The target is a DUF985 domain-containing protein from Ascomycota, and the binder is a nanobody; residues are numbered sequentially along each chain as shown.

Target sequence: MSWTEKAIEQLGLIPHPEGGYFKETDRATSTISAPASYSQSPPTRNLTTTIFYLLDSRSPKGHFHTNKSPTTHFHHRGRGIYVLIPKDGSRDVIEYEVGQESGRLQWIVTGEYWKASYLPEGEEGCLISEVVAPGFEFDDHEFMSKEELVRLVGEEKAKKYEWLLRKEEQKE

Starting nanobody sequence: EVQLVESGGGLVQAGESLRLSCAASGSTSNIVMMGWYRQPPGKQREGVAAIWEGDYKMYAESVKGRFAISKANAKNTVYLQMNSLRPEDTAVYYCKVMQGAKKYWGQGTQVTVSS

Modelled complex:
């Protein structure tokens, strides 16, 4: 049994809609009013939420998405690549490796970015924790469209990154 | 593109049940979520229940234990079983489908629960 199969079993991980696997481990009972820029359904947010998140060979991509709240990530095991695209029309795509070898063991992504991640070829997995504050709600979440990717980085660079988009209609 | 056909709304008495259905047709590959939202009179549209790829189900707190979402994959159809209906469940119920980043909404079906 690989360490990723063991982690899925021991942590009770389930498939995530973004790709990979997750388990929500906490949802704070204290709440605040949802900030004006967030979805108002529900009208409140838990103060924090936490998850485990895993990429493995069977599900090696966290597809491009965004969330309103900042997310703090904490590395546990393996290697992963993060890809960030600023929503403000900057042409700079930001890529970095996370894990013990790179030394990036903690990183923050805010709602000003589209975020994807993937498992480098040959890696067995990448296990992290995430803290979202104010806490996660799916109505604050969006998947990135092909059109938005092209708008932000241009057609040439979009071809390099489109494999990280959650599929829509696909030509066969 | 996805086309949505909703059915099952109506007028019922408090405590009764209704079953809503929403059939998706057209290009239905890569559907990641099917779900139900509702808009009560004079209020904003709110989420009711959703079923995500991998059978991850979500419910609004106000409907937990009373409503059940399910789908028939062969028919690309999502259902909402609404039990123990209350007057505050009165709303236009909308089907929502997500195909990757694309969002599709049904026309809505009226549910009215009389006391």
């Amino acid at each position: 049994m690989s360490w990723t199969e063991k982690a899925i079993e021991q942590l009770g991980l389930i498939p995530h809609p973004e790709g990979g696997y997750f388990k929500e481990t906490d949802r704070a009972t204290s709440t605040i009013s949802a900030p004006a820029s967030y979805s108002q359904s529900p009208p409140t947010r838990n103060l924090t939420t936490t998850i485990f998140y895993l990429l493995d060979s069977r599900s090696p991509k966290g597809h491009f998405h965004t969330n309103k709240s900042p997310t703090t990530h904490f590395h546990h095991r393996g290697r992963g690549i993060y890809v960030l695209i600023p929503k403000d029309g900057s042409r700079d795509v930001i890529e970095y490796e996370v894990g013990q070898e790179s030394g990036r063991l903690q990183w923050i992504v805010t709602g000003e970015y589209w975020k994807a991640s993937y498992l480098p070829e040959g890696e067995e997995g990448c296990l992290i924790s995430e803290v979202v504050a104010p806490g996660f709600e799916f109505d604050d979440h969006e998947f990135m469209s092909k059109e938005e990717l092209v708008r932000l980085v241009g057609e040439e660079k979009a071809k390099k990154y489109e494999w990280l988009l959650r599929k829509e209609e696909q030509k066969e | 593109e996805v086309q949505l056909v909703e059915s099952g709304g109506g007028l019922v008495q408090a405590g009764e049940s209704l079953r809503l259905s929403c059939a998706a047709s057209g290009s239905t590959s890569n559907i990641v979520m099917m779900g139900w939202y509702r808009q009560p009179p004079g209020k904003q549209r709110e989420g009711v229940a959703a079923i995500w790829e991998g059978d991850y189900k979500m419910y609004a707190e106000s409907v937990k234990g009373r409503f059940a979402i399910s789908k028939a994959n062969a028919k690309n159809t999502v259902y909402l079983q609404m039990n123990s209906l209350r007057p505050e469940d009165t709303a236009v119920y909308y089907c929502k489908v997500m195909q990757g980043a694309k969002k599709y909404w049904g026309q809505g079906t009226q549910v009215t629960v009389s006391s």

Every structure and every outcome described here is computed, and no experiment has yet checked any of them.

**Positions 28, 32 and 53**

Introducing T to V at position 28, V to P at position 32 and E to I at position 53 is predicted to raise binding to the target, by a plain margin. The first two positions are in CDR1 and the third is in CDR2. In the parent, E53 forms a salt bridge with the target's R166, and V32 rests against the same arginine. In the mutant, I53 gives up that charge pair and lies against the target's P15 and P17, while P32 touches P17 as well as R166. Position 28 has no steady contact either way. The whole pose shifts: the binder's M33 now meets F138, W52 reaches F22, and the backbone of N30 hydrogen-bonds to R166, while M58 leaves F138. A likely reason for the gain is that an apolar side chain suits the two prolines better than a charged one, though the three replacements cannot be separated. This mutant becomes the parent.

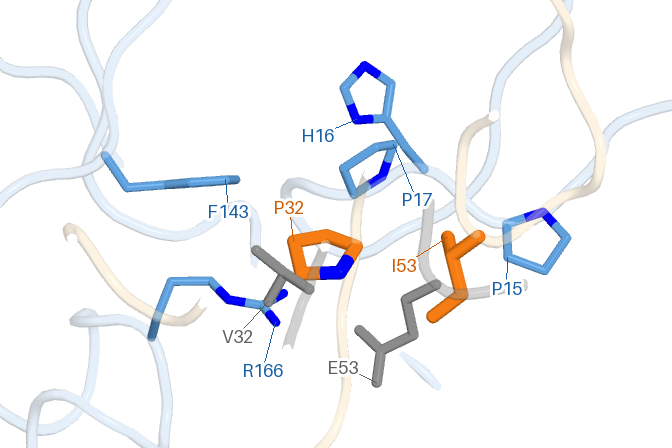
Close-up of V to P at position 32 and E to I at position 53, with the old side chains in gray, the new ones in orange, and the target's P15, H16, P17, F143 and R166 in blue. Dashes in these pictures mark polar contacts in a single prediction; only those that persist from model to model count as bonds in the text.

**Positions 29, 33 and 54**

Variant S to V at position 29, M to V at position 33 and G to R at position 54, scored against the target: a large predicted loss in affinity. In the parent, S29 in CDR1 hydrogen-bonds to the target's E168, M33 lies against F138 on a target helix, and G54 in CDR2 only grazes I14 and P15. The model finds no placement of the mutant it can trust, so the new contacts cannot be read. One plausible cost is at position 33, where valine is shorter than methionine and may fill less of the space beside F138. The parent stands.

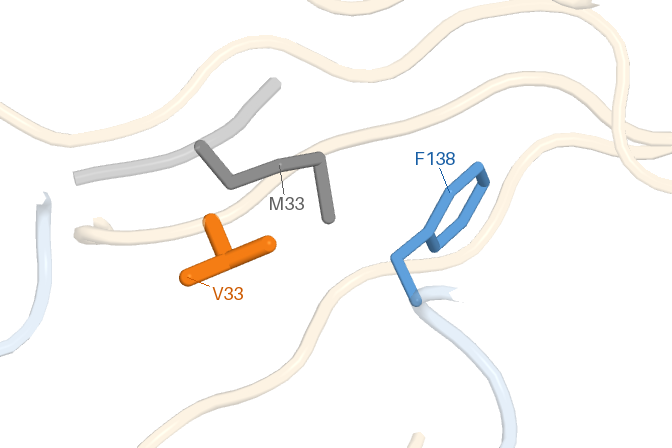
Close-up of M to V at position 33, with the target's F138.

**Positions 56, 102 and 103**

All told, the mutant with Y to W at position 56, K to R at position 102 and K to H at position 103 is expected to bind the target far more weakly. Y56, in CDR2, lies against the target's F22 and E24, neighbors on a strand, and also hydrogen-bonds to E24. K102 and K103, in CDR3, make only light contact, the first with E169 and the second with H141 and E142. The mutant's pose is too uncertain to show what replaces these contacts. Tryptophan is bulkier than tyrosine and may not fit the same place, but the two CDR3 replacements could also contribute. The parent is kept.

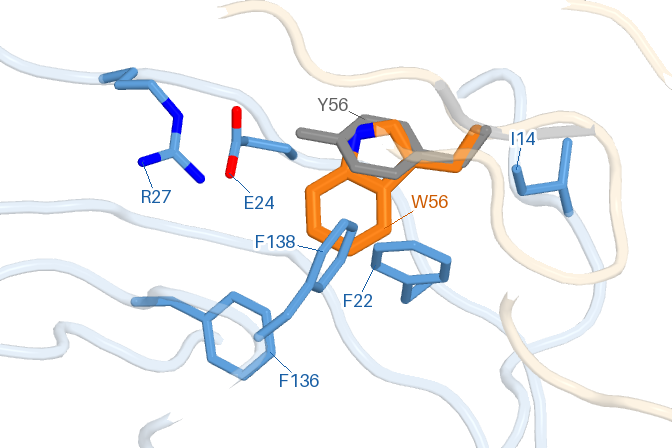
Close-up of Y to W at position 56, with the target's I14, F22, E24, R27, F136 and F138.

**Position 99**

Note re Q to L at position 99: it improves predicted affinity for the target, plainly. This is a single replacement in CDR3, so the effect belongs to it alone. Q99 and L99 both lie against the target's E168, and the differences appear elsewhere. S29 and N30 of the binder gain hydrogen bonds to E169, the first between backbones, and M58 comes to rest on F138. Against that, K96 loses a salt bridge with D139, A101 loses a backbone hydrogen bond to E169, and I53 lets go of P17. With gains and losses this mixed, the contacts do not say why leucine is favored. The mutant with L99 is the new parent.

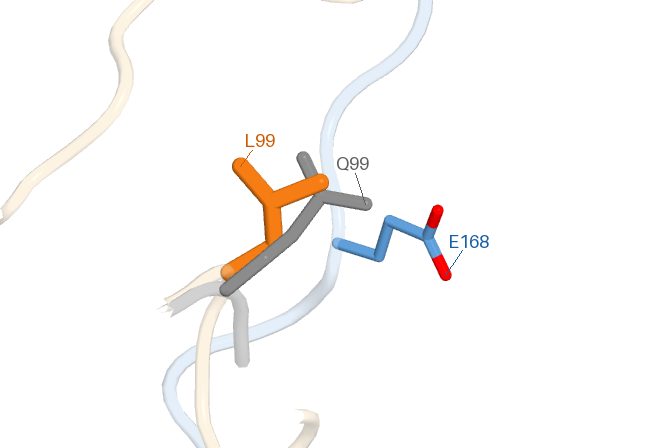
Close-up of Q to L at position 99, with the target's E168.

**Position 56**

Annotation for the binder: Y to H at position 56 makes it bind the target much worse, by prediction. Y56 lies against the target's F22 and hydrogen-bonds to E24. H56 still touches both residues, but the hydrogen bond is gone. Further away, S29 loses its backbone hydrogen bond with E169 and M58 leaves F138, while I53 regains contact with P17. The lost bond to E24 is the likeliest local cause, since the contact with F22 survives. The parent keeps its tyrosine.

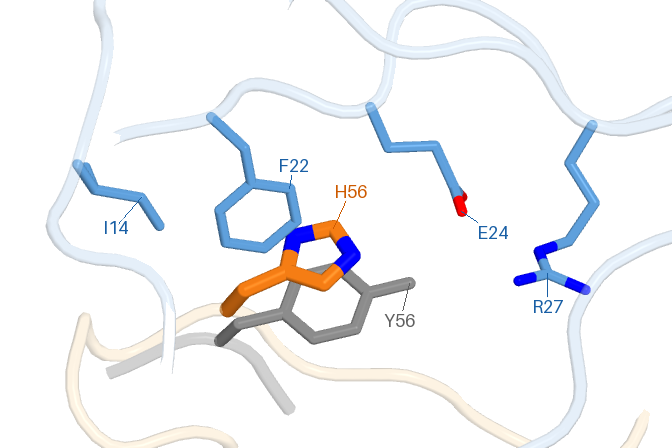
Close-up of Y to H at position 56, with the target's I14, F22, E24 and R27.

**Positions 32, 99 and 104**

Predicted binding verdict, P to T at position 32, L to S at position 99 and Y to L at position 104 in the binder: much worsened. In the parent, P32 sits against the target's P17 and R166, L99 against E168, and Y104 hydrogen-bonds to E168. In the mutant the pose shifts; T32 has only a faint contact with F143, and S99 and L104 have no steady contact at all. N30 picks up E168 and A50 reaches F138, but N30 and S29 lose their hydrogen bonds to E169, and G47 loses its backbone bond to the target's S41. Small, polar threonine and serine probably hold this surface less well than proline and leucine, though the share of each replacement is unknown. The parent is unchanged.

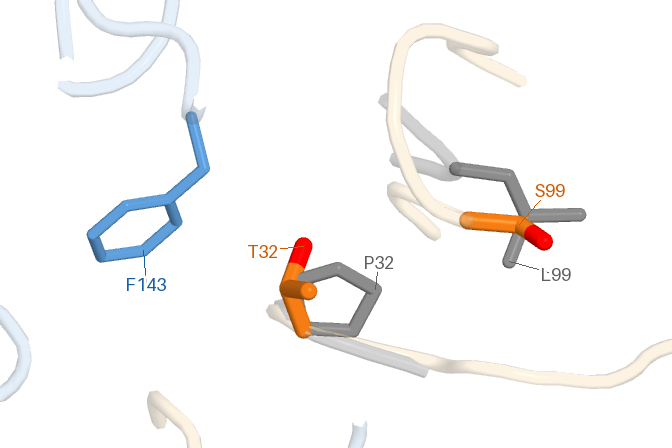
Close-up of P to T at position 32 and L to S at position 99, with the old binder laid onto the new pose and the target's F143 shown.

**Positions 27, 53 and 101**

Introducing S to Y at position 27, I to Y at position 53 and A to N at position 101 is predicted to lower binding to the target by a large margin. S27, at the start of CDR1, shares a backbone-to-backbone hydrogen bond with the target's K171. I53 lies against P15, and A101 in CDR3 against S145. No reliable pose emerges for the mutant, so the fate of these contacts is unknown. All three new side chains are larger than the old ones, and crowding is a reasonable suspicion, but nothing shows which of them matters most. The parent stays in place.

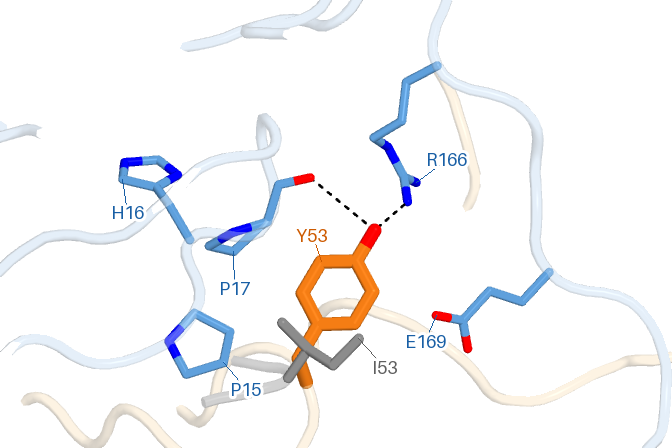
Close-up of I to Y at position 53, with the target's P15, H16, P17, R166 and E169.

**Positions 56, 100 and 101**

Variant Y to M at position 56, G to A at position 100 and A to E at position 101, scored against the target: a large loss in affinity, as modelled. Y56 again provides contact with F22 and a hydrogen bond to E24. G100 lightly meets the target's F143 and R166, and A101 lies against S145. The model cannot place the mutant with confidence. Methionine is apolar but has neither the ring nor the hydroxyl of tyrosine, so it cannot replace that hydrogen bond; whether this outweighs the two CDR3 replacements is open. The parent is retained.

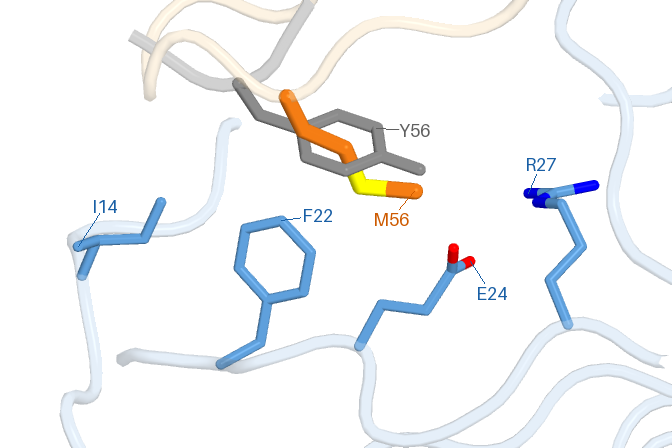
Close-up of Y to M at position 56, with the target's I14, F22, E24 and R27.

**Position 98**

All told, the mutant with M to Q at position 98 is predicted to bind the target more strongly, by a plain margin. This CDR3 replacement is also made alone. M98 lies against the target's F138, whereas Q98 touches F138 and F143 only lightly. The hydrogen bonds that S29 and N30 make to E169 disappear too. On contacts alone this looks like a loss, so the listed interactions do not explain the gain. The mutant with Q98 becomes the parent.

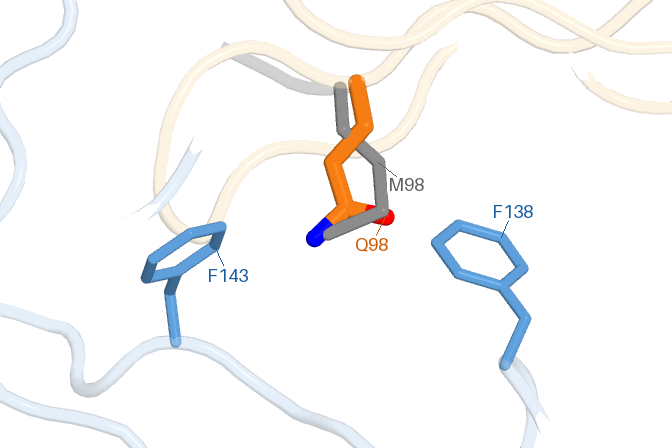
Close-up of M to Q at position 98, with the target's F138 and F143.

**Positions 28, 32 and 100**

Note re V to I at position 28, P to F at position 32 and G to N at position 100: together they greatly weaken predicted affinity for the target. All three parent residues touch the target lightly: V28 near Q170 and K171, P32 near P17, R166 and Q170, and G100 near F143, R166 and K167. The mutant has no dependable pose. Each new side chain is bigger than the one it replaces, most strikingly at positions 32 and 100, so a lack of room is a fair inference. The parent carries on.

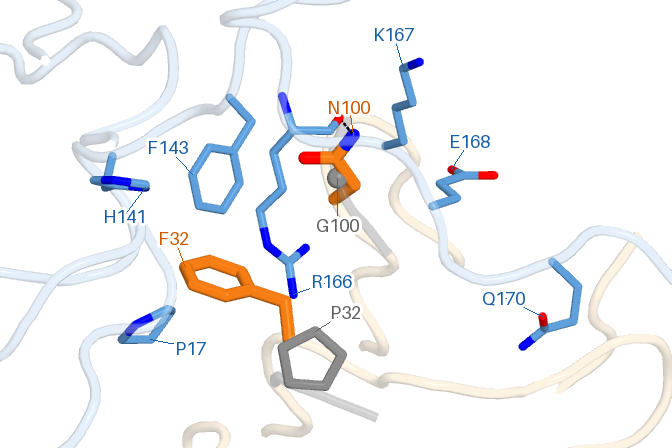
Close-up of P to F at position 32 and G to N at position 100, with the target's P17, H141, F143, R166, K167, E168 and Q170.

**Positions 30, 98 and 104**

Annotation for the binder: N to L at position 30, Q to E at position 98 and Y to L at position 104 make it bind the target much worse, according to the model. N30 in CDR1 lightly meets the target's Q170, and Q98 lightly meets F138 and F143. Y104 has no steady contact in this parent. The mutant's placement is not trustworthy. Glutamate would put a negative charge beside two phenylalanines, which is a plausible penalty, but it cannot be separated from the two leucines. The parent remains.

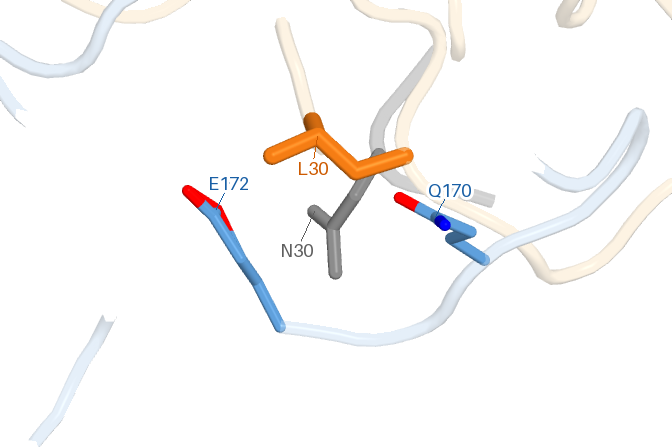
Close-up of N to L at position 30, with the target's Q170 and E172.

**Positions 27, 56 and 103**

Predicted binding verdict, S to N at position 27, Y to N at position 56 and K to S at position 103 in the binder: much worsened. S27 lies against the target's K171 and shares a backbone-to-backbone hydrogen bond with it. Y56 rests on F22, and K103 skims E142. The model does not settle on a pose for the mutant. Asparagine at position 56 removes the aromatic ring that faces F22, which probably hurts, though the other two replacements may add to the damage. The parent is still the one to build on.

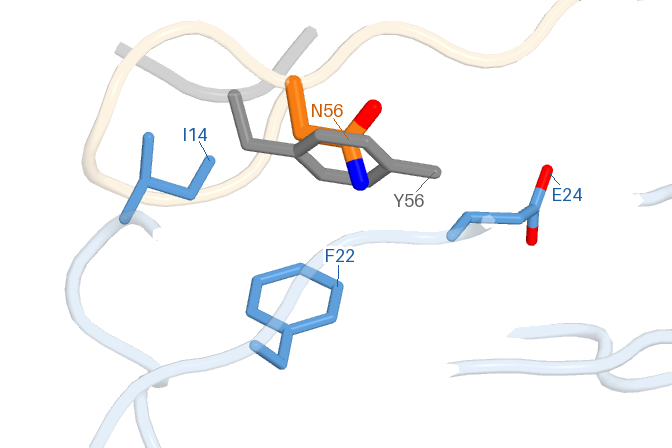
Close-up of Y to N at position 56, with the target's I14, F22 and E24.

**Positions 28, 53 and 102**

Introducing V to T at position 28, I to E at position 53 and K to R at position 102 is expected to lower binding to the target by a large margin. Here the new contacts can be read. E53 forms a salt bridge with the target's R166, R102 forms one with E168, and the backbone of T28 hydrogen-bonds to E169. In exchange, I53's contact with P15 and P17 is gone, M33 leaves P17 and F143, and W52 leaves H16. The new charge pairs apparently do not repay the lost apolar contact. The parent holds.

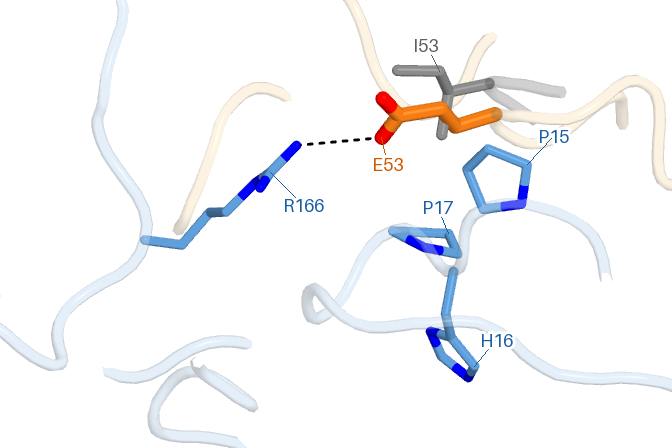
Close-up of I to E at position 53, with the target's P15, H16, P17 and R166.

**Position 27**

Variant S to A at position 27, scored against the target: about the same affinity, by prediction. S27 lies against the target's K171 and shares a backbone-to-backbone hydrogen bond with it. A27 has neither contact and only grazes Q170. Since losing both changes so little, this edge of CDR1 seems to contribute little in this parent. The parent keeps its serine.

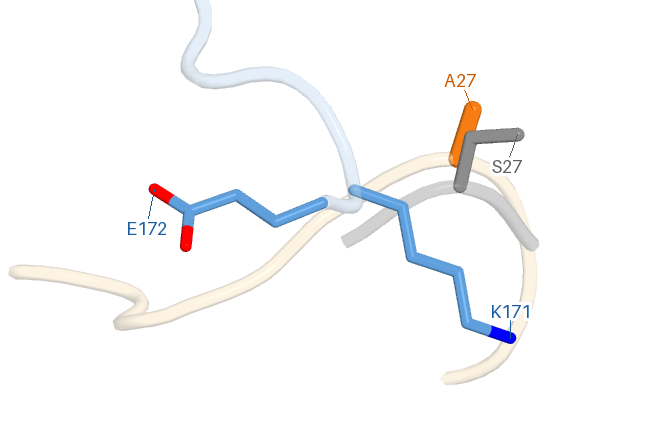
Close-up of S to A at position 27, with the target's K171 and E172.

**Positions 52, 55 and 56**

All told, the mutant with W to F at position 52, D to G at position 55 and Y to H at position 56 is predicted to bind the target more strongly, by a plain margin. All three positions are in CDR2. W52 spreads over the target's H16, P17, F22, F136 and F138; the smaller F52 keeps P17 and F138. Position 55 has no steady contact before or after. H56 stays against F22, as Y56 does. Nearby, the backbone of N30 hydrogen-bonds to R166 and P32 rests on R166, while M33 leaves P17 and F143, and K102 leaves E168. Y to H at position 56 is costly alone in an earlier parent, where the tyrosine hydrogen-bonds to E24; this parent shows no such bond to lose, which may be why histidine is tolerated. The gain belongs to the three together, and the contacts do not fully account for it. This mutant is carried forward.

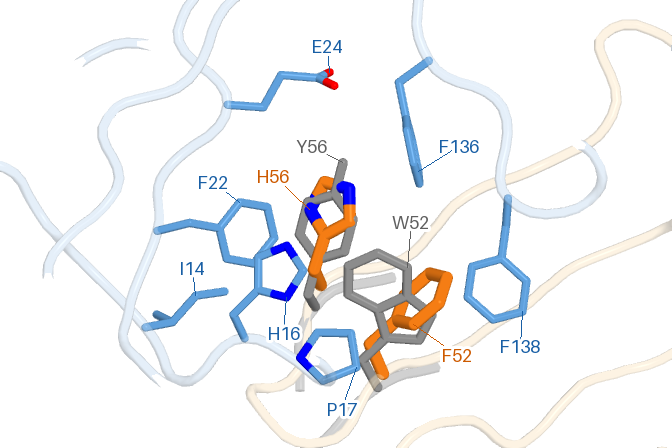
Close-up of W to F at position 52 and Y to H at position 56, with the target's I14, H16, P17, F22, E24, F136 and F138.

**The overall best**

The last mutant is the best of the series, and it is predicted to bind far better than the starting nanobody. It differs from the start by V28, P32, F52, I53, G55, H56, Q98 and L99.

Final nanobody sequence: EVQLVESGGGLVQAGESLRLSCAASGSVSNIPMMGWYRQPPGKQREGVAAIFIGGHKMYAESVKGRFAISKANAKNTVYLQMNSLRPEDTAVYYCKVQLGAKKYWGQGTQVTVSS

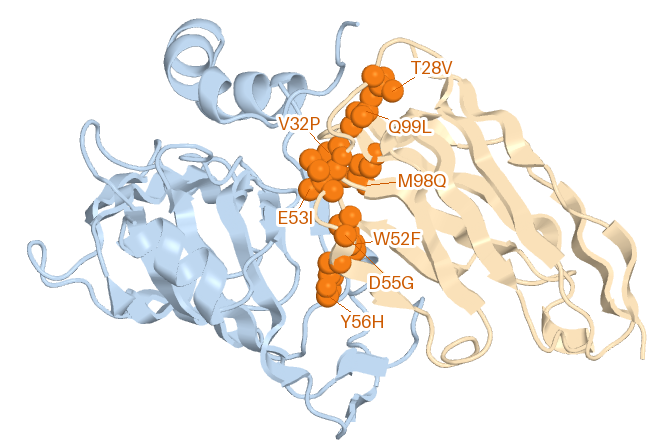
The whole final complex, with the target in pale blue, the binder in pale orange, and the side chains that differ from the start as orange spheres.

**What this target wants from a binder**

The predictions favor a mostly apolar center set against the target's P15, P17, F22 and F138, with a few polar contacts around it. In the final model, I53 covers P15 and P17, F52 covers P17 and F138, P32 covers P17 and R166, and M33 meets F138.

Position 53 calls for a medium-sized apolar side chain. Isoleucine arrives with a gain, while glutamate and tyrosine both appear in mutants that fall far behind, even though glutamate recovers a salt bridge with R166. Position 32 favors proline over threonine or phenylalanine, again judged only from combined replacements.

Position 56 needs a ring against F22, and its best choice depends on its neighbors. Histidine fails alone but succeeds alongside F52 and G55; tryptophan, methionine and asparagine all appear in losing combinations.

In CDR3, the clearest evidence favors leucine at 99 and glutamine at 98, since each helps on its own. Serine at 99 and glutamate at 98 occur only in losing groups. Small residues at 100 and 101 look worth keeping, because every mutant that enlarges them loses badly, always with other changes present.

Around the edge, the final model keeps Y37 hydrogen-bonded to D139 and the backbone of G47 to S41; neither binder position is varied. Position 27 tolerates alanine, so it is a poor place to seek large gains, and its larger replacements appear only in losing groups. Overall, the predictions advise against trading apolar contact for charge at position 53, against bulk where the binder is small, and against judging a replacement by its contact count alone.